Target: glyoxalase from Telmatospirillum siberiense (the sequence may be one domain of it)

Target sequence: MRILNILVRRYLPLDRFDETVAFHETLIGQKARLRFDYPQHQLKLAQVASILFIGGTEASLAPFIATQATFLVDDIQAFAVHLPAIGAEVLEAPKPVPTGWNMLVRHPDGMRVEYVEHRDKHPADRLPDEVYPERVFT

Starting binder, a 64-residue minibinder: VNADLVDIVEEQVYEEIEEDPDADSDDLIYLAYSIVEFIGFYMGFDDDESEELEELFKKIRSLR

This is the structural model for those sequences.
Amino acid sequence: MRILNILVRRYLPLDRFDETVAFHETLIGQKARLRFDYPQHQLKLAQVASILFIGGTEASLAPFIATQATFLVDDIQAFAVHLPAIGAEVLEAPKPVPTGWNMLVRHPDGMRVEYVEHRDKHPADRLPDEVYPERVFT
Amino acid sequence: VNADLVDIVEEQVYEEIEEDPDADSDDLIYLAYSIVEFIGFYMGFDDDESEELEELFKKIRSLR
Repeated sequence: MRILNILVRRYLPLDRFDETVAFHETLIGQKARLRFDYPQHQLKLAQVASILFIGGTEASLAPFIATQATFLVDDIQAFAVHLPAIGAEVLEAPKPVPTGWNMLVRHPDGMRVEYVEHRDKHPADRLPDEVYPERVFT
Repeated sequence: VNADLVDIVEEQVYEEIEEDPDADSDDLIYLAYSIVEFIGFYMGFDDDESEELEELFKKIRSLR
């Protein structure tokens, strides 16, 4: 079982969204790969590299705000067994969604993380999933 | 929520085709998956919405 990608969620007021996204595009040297408005729900979304920016009002952000990251994984069922054994709590068990399966987990430090498995695994599932176990950190 | 999400996914895919003519169907489906995942938890999915999204993914794969 492997973590393929990690997306950090950054929640923002609507009036700070555009400037914050632009700052990170310039800093990172990449344009947002996903950017759209969802005005029916008072949300704006953008992804720059591994950062998911979610802009909204206090009310529109309320369902999302407790979730701090999304971990893309190769085998969500294996993680559902493993995580409780190492001190995490599965808040919502793996369930089917159109893209595959997701579950909600609280890590021992209190971090809430959405775990996602894609039904169709793809090389564009970002970050060096094939090198995570072998990555050398200095 | 239902029709809005499908429309958003399709709109973003067509915008990506205009912005990156070299994007293949795998790149486009990854974009579609990202949109569904980022807001789908908040909205939930009923059987009709799930079926519409799965048909849209098939359509996206056939664009290239």

Every structure and every binding outcome below is computed; none has been measured.

## Round 1: Y30H with Y33K

Both mutations sit on the binder's helix 2. Is the double variant better than the starting design, worse, or the same at binding the target?

Prediction: Worse, so the starting design remains the current lead. In it, Y30 packs against the target's R33 and A124, and Y33 against T99 and H118. The model gives no trustworthy placement for H30 or K33, so their contacts can't be read. A plausible reason is that two broad aromatic faces are lost together, but the round can't say which matters more.

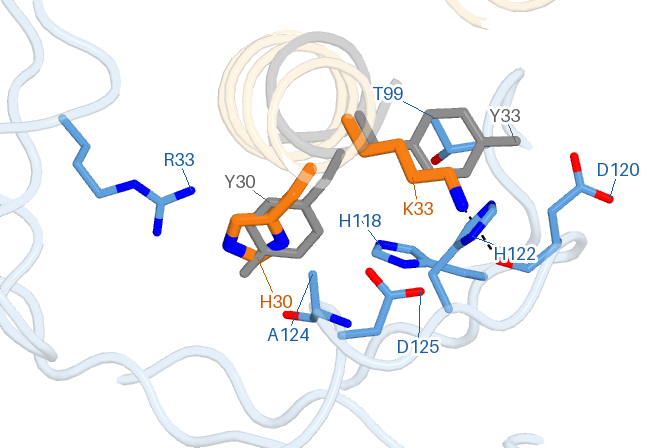
Close-up of Y30H and Y33K, old side chains gray, new ones orange, and target residues R33, T99, H118, D120, H122, A124 and D125 blue. Throughout, dashed lines are the polar contacts of just the one model drawn; the text goes by what most predictions agree on, which may be fewer bonds.

## Round 2: V1Q

This mutation is in the loop at the binder's very start. Does it make the binder stick better to the target?

Prediction: No, binding stays roughly where it was, and the current lead is kept. Neither V1 nor Q1 holds a steady contact with the target. Swapping a greasy side chain for a polar one probably matters little where nothing is touched.

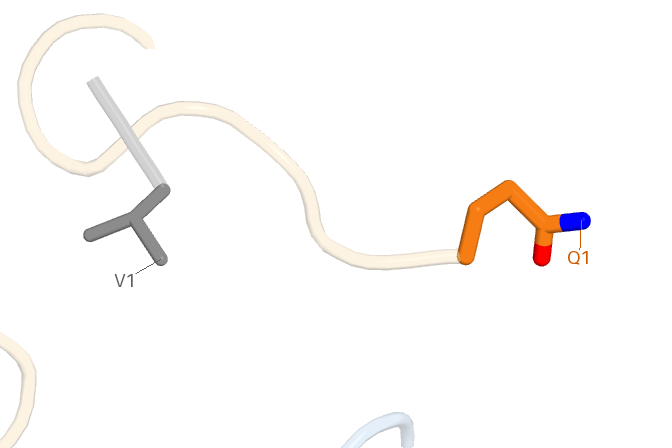
Close-up of V1Q, with the old binder laid onto the new pose; no target residue is close enough to be drawn.

## Round 3: M43S with S50R

M43 lies near the end of helix 2 and S50 on helix 3. Characterise the binding outcome of the pair.

Prediction: Impaired binding; the current lead stands. M43 packs on the target's Y38 and H41, while S50 only grazes P98. The new side chains have no reliable modelled position. Serine is smaller and more polar than methionine, which may cost packing, but S50R could equally be to blame.

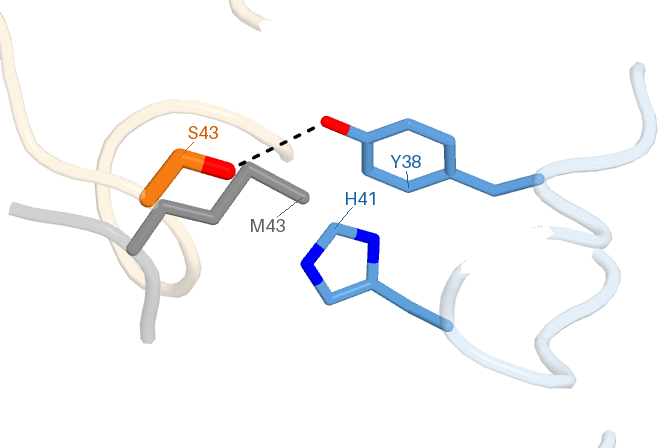
Close-up of M43S, with target residues Y38 and H41.

## Round 4: Y30F with F45Q

Y30 is on helix 2, and F45 is in the loop that follows it. Is this variant better, worse, or the same as the current lead?

Prediction: Worse, and the lead doesn't change. Before the mutations, Y30 packs on the target's R33 and A124, and F45 on P98. Afterwards the pose is too uncertain to show what replaces those contacts. Glutamine lacks the aromatic ring that F45 lays against proline, a possible reason, though Y30F also removes a hydroxyl and the two aren't separated.

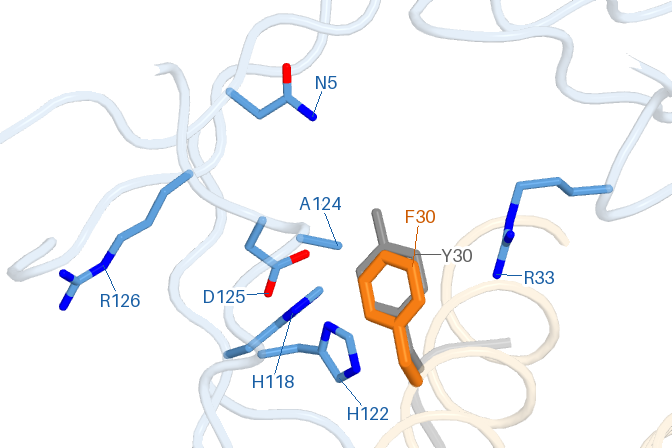
Close-up of Y30F, with target residues N5, R33, H118, H122, A124, D125 and R126.

## Round 5: N2D with E16R

N2 is in the opening loop and E16 on helix 1. Do these mutations make the binder stick better?

Prediction: Yes, they improve binding, and the double variant becomes the current lead. Neither original residue has a steady contact. D2 now lightly touches the target's H41, and the side chain of R16 hydrogen-bonds to the backbone of the target's R33. Elsewhere, the binder's bond to H122 passes from D26 to D27, and Y30 gains packing on H118 and H122. Arginine's long side chain may help it reach the target, but the gain belongs to the pair.

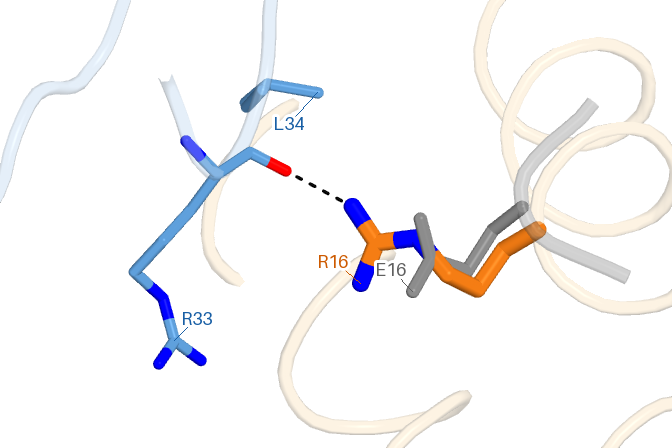
Close-up of E16R, with target residues R33 and L34.

## Round 6: F45Y

The mutation is in the loop after helix 2. Characterise its binding outcome.

Prediction: Unchanged binding; the current lead is kept. F45 packs on the target's V97 and P98, and Y45 keeps P98 but not V97. Binder residue Q12 also gains packing on F36. The ring survives the swap, which may be why the added hydroxyl makes little difference.

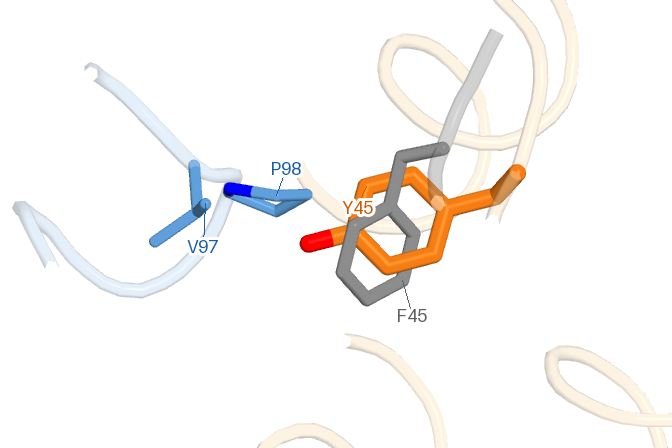
Close-up of F45Y, with target residues V97 and P98.

## Round 7: I35L

I35 sits mid-helix 2. Is the variant better, worse, or the same as the current lead?

Prediction: The same, so the lead stays. I35 packs on the target's L34 and F36; L35 keeps only F36. Around it, Y30 picks up L34 and a hydrogen bond to Q47, while D27 loses its bond to H122. Isoleucine and leucine are equally greasy and equal in size, which fits a neutral result.

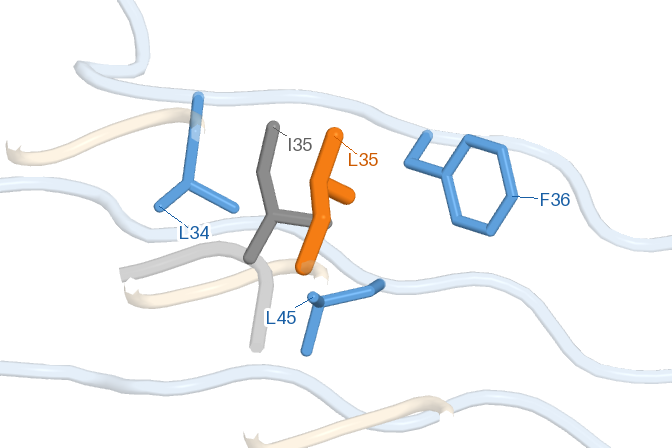
Close-up of I35L, with target residues L34, F36 and L45.

## Round 8: F38I with M43G

Both positions are on helix 2. Does the pair make the binder stick better to the target?

Prediction: No, binding stays roughly level, and the current lead is retained. F38 packs on a greasy group including the target's L34, L45, L52 and I54, and its backbone bonds to R9. I38 keeps L34, L45 and L52 but loses the rest. G43 has no side chain to replace M43's packing on Y38 and H41. The binder's F41 gains F64, but the contacts don't clearly explain why so much loss costs so little.

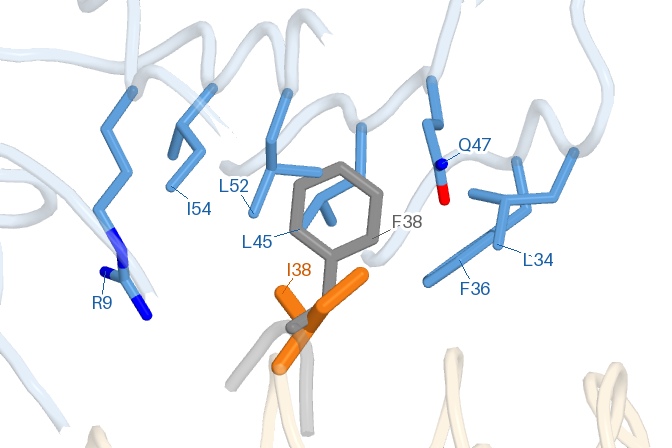
Close-up of F38I, with target residues R9, L34, F36, L45, Q47, L52 and I54.

## Round 9: L5W with L53Y

L5 is on helix 1 and L53 on helix 3. Characterise the binding outcome.

Prediction: Impaired binding; the lead holds. L5 merely brushes the target's Y38, and W5 finds no steady contact. Y53 keeps P98 and adds T99, yet the whole pose shifts, and Y33 loses its hydrogen bond to D120. Two bulkier side chains may force that shift, though neither is tested alone.

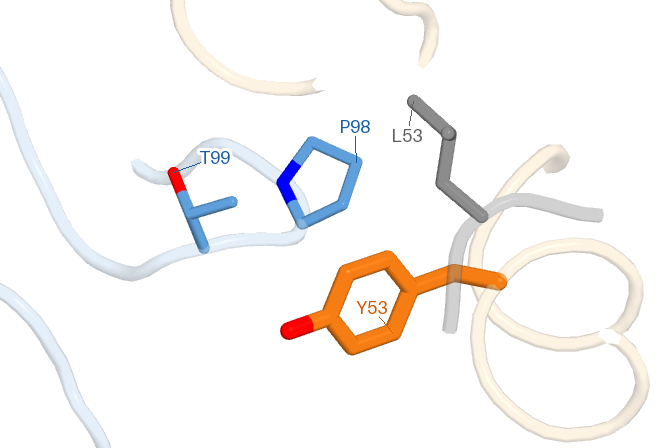
Close-up of L53Y, with target residues P98 and T99.

## Round 10: D26N

D26 is near the start of helix 2. Is the variant better, worse, or the same as the current lead?

Prediction: The same, and the lead is unchanged. D26 makes only slight contact with the target's H122; N26 does much the same and also grazes P123. Asparagine is close to aspartate in size, and its missing charge seems to count for little here.

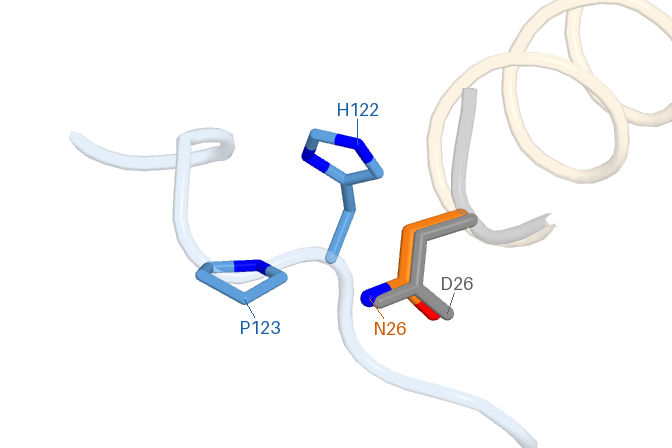
Close-up of D26N, with target residues H122 and P123.

## Round 11: E37D

E37 is in the middle of helix 2. Does this mutation make the binder stick better?

Prediction: Yes, it improves binding, and it joins the current lead. E37 packs on the target's V116 and H118 and hydrogen-bonds to H118. D37 keeps that bond, adds one to T99 and packs there, giving up the packing on V116 and H118. The acid is retained on a shorter side chain, which may simply fit better.

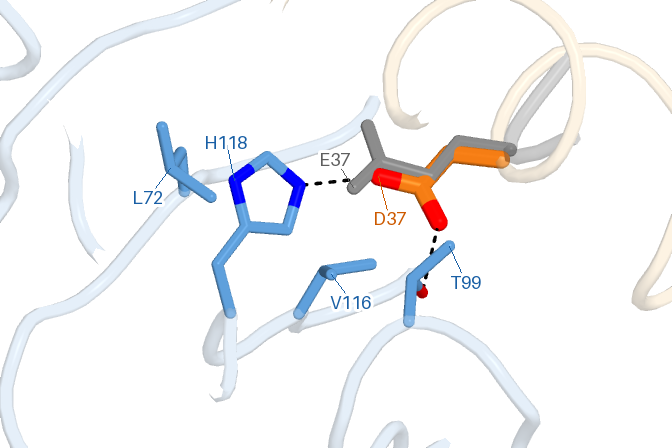
Close-up of E37D, with target residues L72, T99, V116 and H118.

## Round 12: F41E

F41 is on helix 2. Characterise the binding outcome of this single mutation.

Prediction: Greatly improved binding, and the variant becomes the current lead. F41 packs on the target's K95, N102 and E114, a polar, charged patch. E41 instead forms a salt bridge with R9 and packs on F64, despite sitting near the like-charged E114. The attraction to R9 probably outweighs that repulsion.

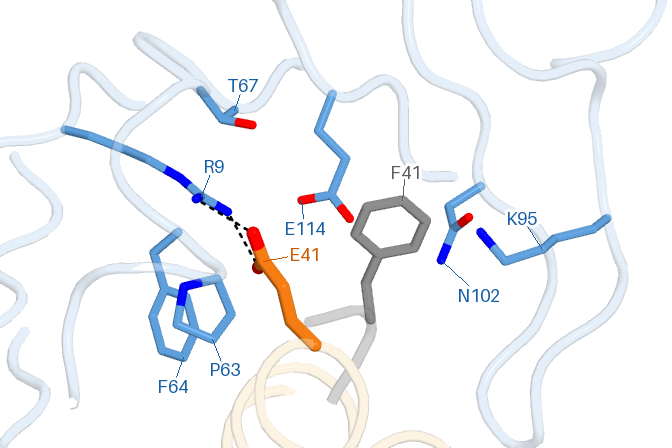
Close-up of F41E, with target residues R9, P63, F64, T67, K95, N102 and E114.

## Round 13: Y42L

Y42 neighbours the new E41 on helix 2. Is the variant better, worse, or the same as the current lead?

Prediction: Worse; the lead is kept. Y42 packs on the target's H41, L43, S60, P63 and F64. L42 holds H41, L43 and F64 and adds Y38, but loses S60 and P63. Y30 also drops its hydrogen bond to R33. Leucine is smaller and has no ring, a likely reason it covers this surface less well.

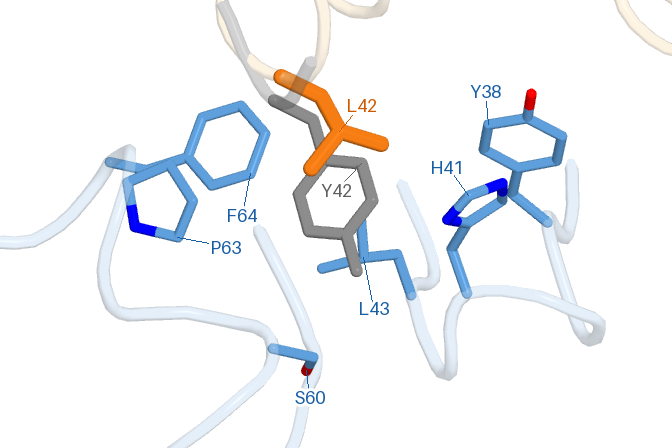
Close-up of Y42L, with target residues Y38, H41, L43, S60, P63 and F64.

## Round 14: D26A with F45Y

One mutation is on helix 2, the other in the loop after it. Do they make the binder stick better?

Prediction: No, binding stays roughly where it was, and so does the lead. A26 keeps packing on the target's H122 but loses P123, while Y45 keeps both V97 and P98. The retained ring at 45 and the modest role of residue 26 both fit a flat result.

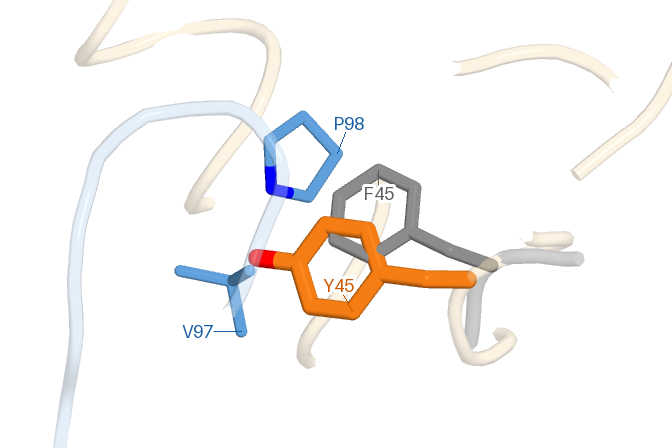
Close-up of F45Y, with target residues V97 and P98.

## Round 15: D27Y with L53E

D27 is on helix 2 and L53 on helix 3. Characterise the binding outcome.

Prediction: Severely impaired binding; the current lead stands. D27 hydrogen-bonds to the target's H122, whereas Y27 packs on R33. E53 still packs on P98. Nearby, Y30 loses its bond to R33 and its packing on H118, and S34 loses L34. Tyrosine is far bulkier than aspartate and may crowd its neighbours, but L53E shares the blame.

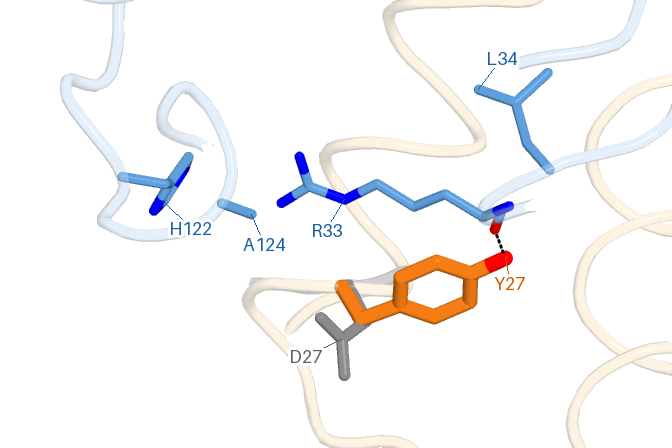
Close-up of D27Y, with target residues R33, L34, H122 and A124.

## Round 16: F38I

This helix 2 mutation now comes alone, on a lead that carries E41. Better, worse, or the same?

Prediction: Far worse, so the lead stays. F38 packs on the target's F36, L43, K44, L45, I54 and F64; I38 keeps only L45 and adds L52. The smaller, ringless side chain probably fills less of this greasy area. The contacts don't settle why the same swap, paired with M43G, is neutral in the earlier lead.

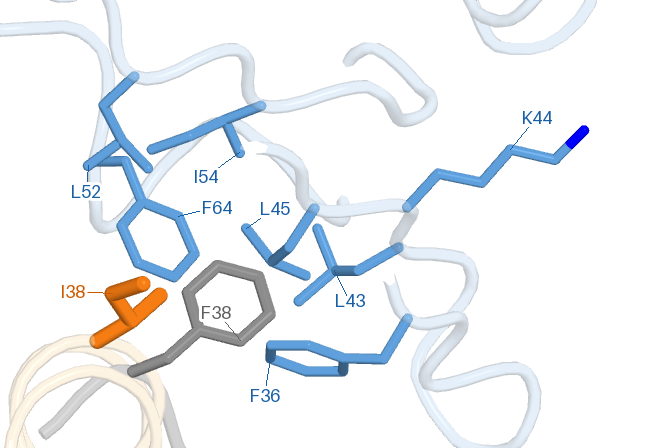
Close-up of F38I, with target residues F36, L43, K44, L45, L52, I54 and F64.

## Round 17: I35M with F38I

Both mutations are on helix 2. Does the pair make the binder stick better?

Prediction: No, it makes binding far worse, and the lead is unchanged. M35 still packs on the target's F36, as I35 does. I38 again trades its broad packing for L45 and L52 alone. Lost bulk at 38 is a likely cause, since F38I alone is also far worse; I35M evidently doesn't rescue it.

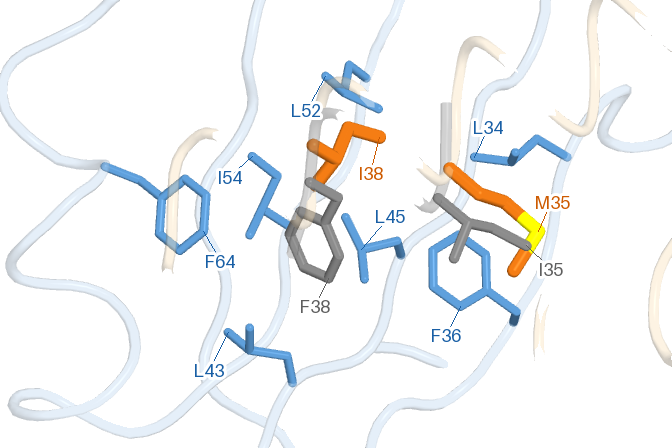
Close-up of F38I and I35M, with target residues L34, F36, L43, L45, L52, I54 and F64.

## Round 18: Y30D

Y30 is on helix 2, now mutated alone. Characterise the binding outcome.

Prediction: Severely impaired binding; the lead remains. Y30 hydrogen-bonds to the target's R33 and Q47 and packs on R33, L34, Q47 and H118. D30 forms a salt bridge with R33 and packs on H122, but the other packing goes. Opposite charge alone apparently doesn't make up for a large aromatic side chain.

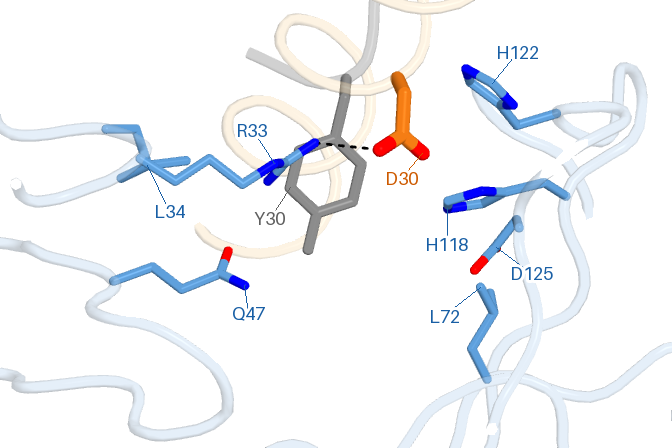
Close-up of Y30D, with target residues R33, L34, Q47, L72, H118, H122 and D125.

## Round 19: D27Y with S34N

Both positions are on helix 2. Is the variant better, worse, or the same as the current lead?

Prediction: Far worse, and the lead is kept. Y27 swaps D27's bond to the target's H122 for one to the backbone of R33, while R16 loses its own bond to that backbone. N34 still packs on L34, as S34 does. The bulk of Y27 is again a plausible cause, but S34N isn't tested separately.

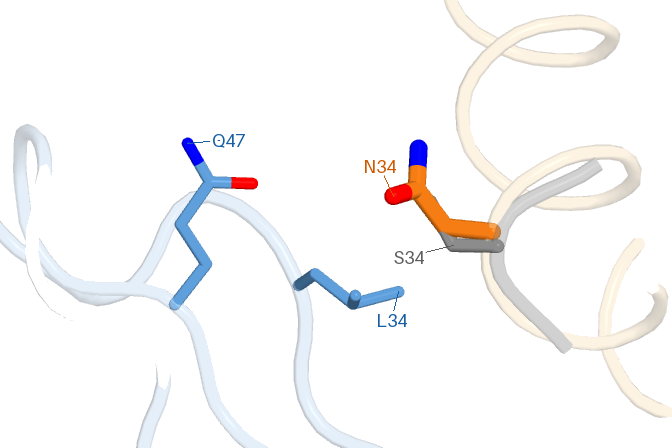
Close-up of S34N, with target residues L34 and Q47.

The best design overall is the lead from round 12, carrying N2D, E16R, E37D and F41E. It is predicted to bind far better than the starting design.

Final sequence: VDADLVDIVEEQVYERIEEDPDADSDDLIYLAYSIVDFIGEYMGFDDDESEELEELFKKIRSLR

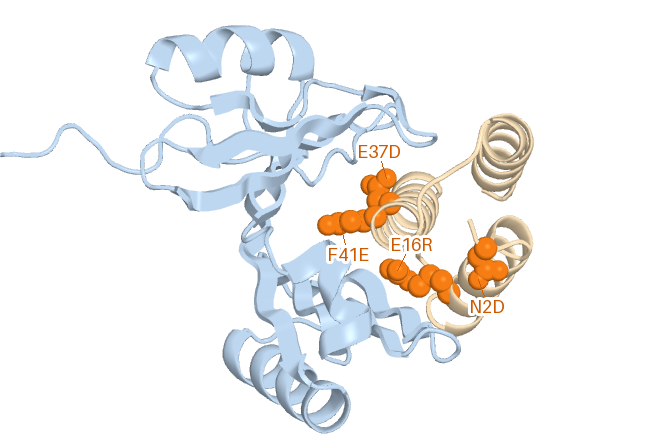
The whole final complex, target pale blue and binder pale orange, with the side chains that differ from the start as orange spheres.

## What this target wants from a binder

The predictions favor a helix 2 that carries most of the interface. Its greasy side should keep large aromatics: F38 over the target's F36, L43, L45 and F64, Y42 over P63 and F64, and Y30 beside R33, L34 and H118. Losing Y42 or Y30 alone is costly; losing F38 alone is too, though an earlier pairing is neutral.

Acids suit two places. A short one at 37 meets T99 and H118, and E41 pairs with R9. D27, which bonds to H122, is best left alone, since both pairs containing D27Y fare far worse. R16 is worth keeping for its bond to the backbone of R33, though its benefit is shown only together with D2.

Some positions are forgiving: 35 accepts leucine, 45 accepts tyrosine, and 26 tolerates losing its charge. What to avoid is shrinking the central aromatics, or trading Y30's ring for charge. Changes at L53 appear only in losing pairs, so caution there is sensible but unproven.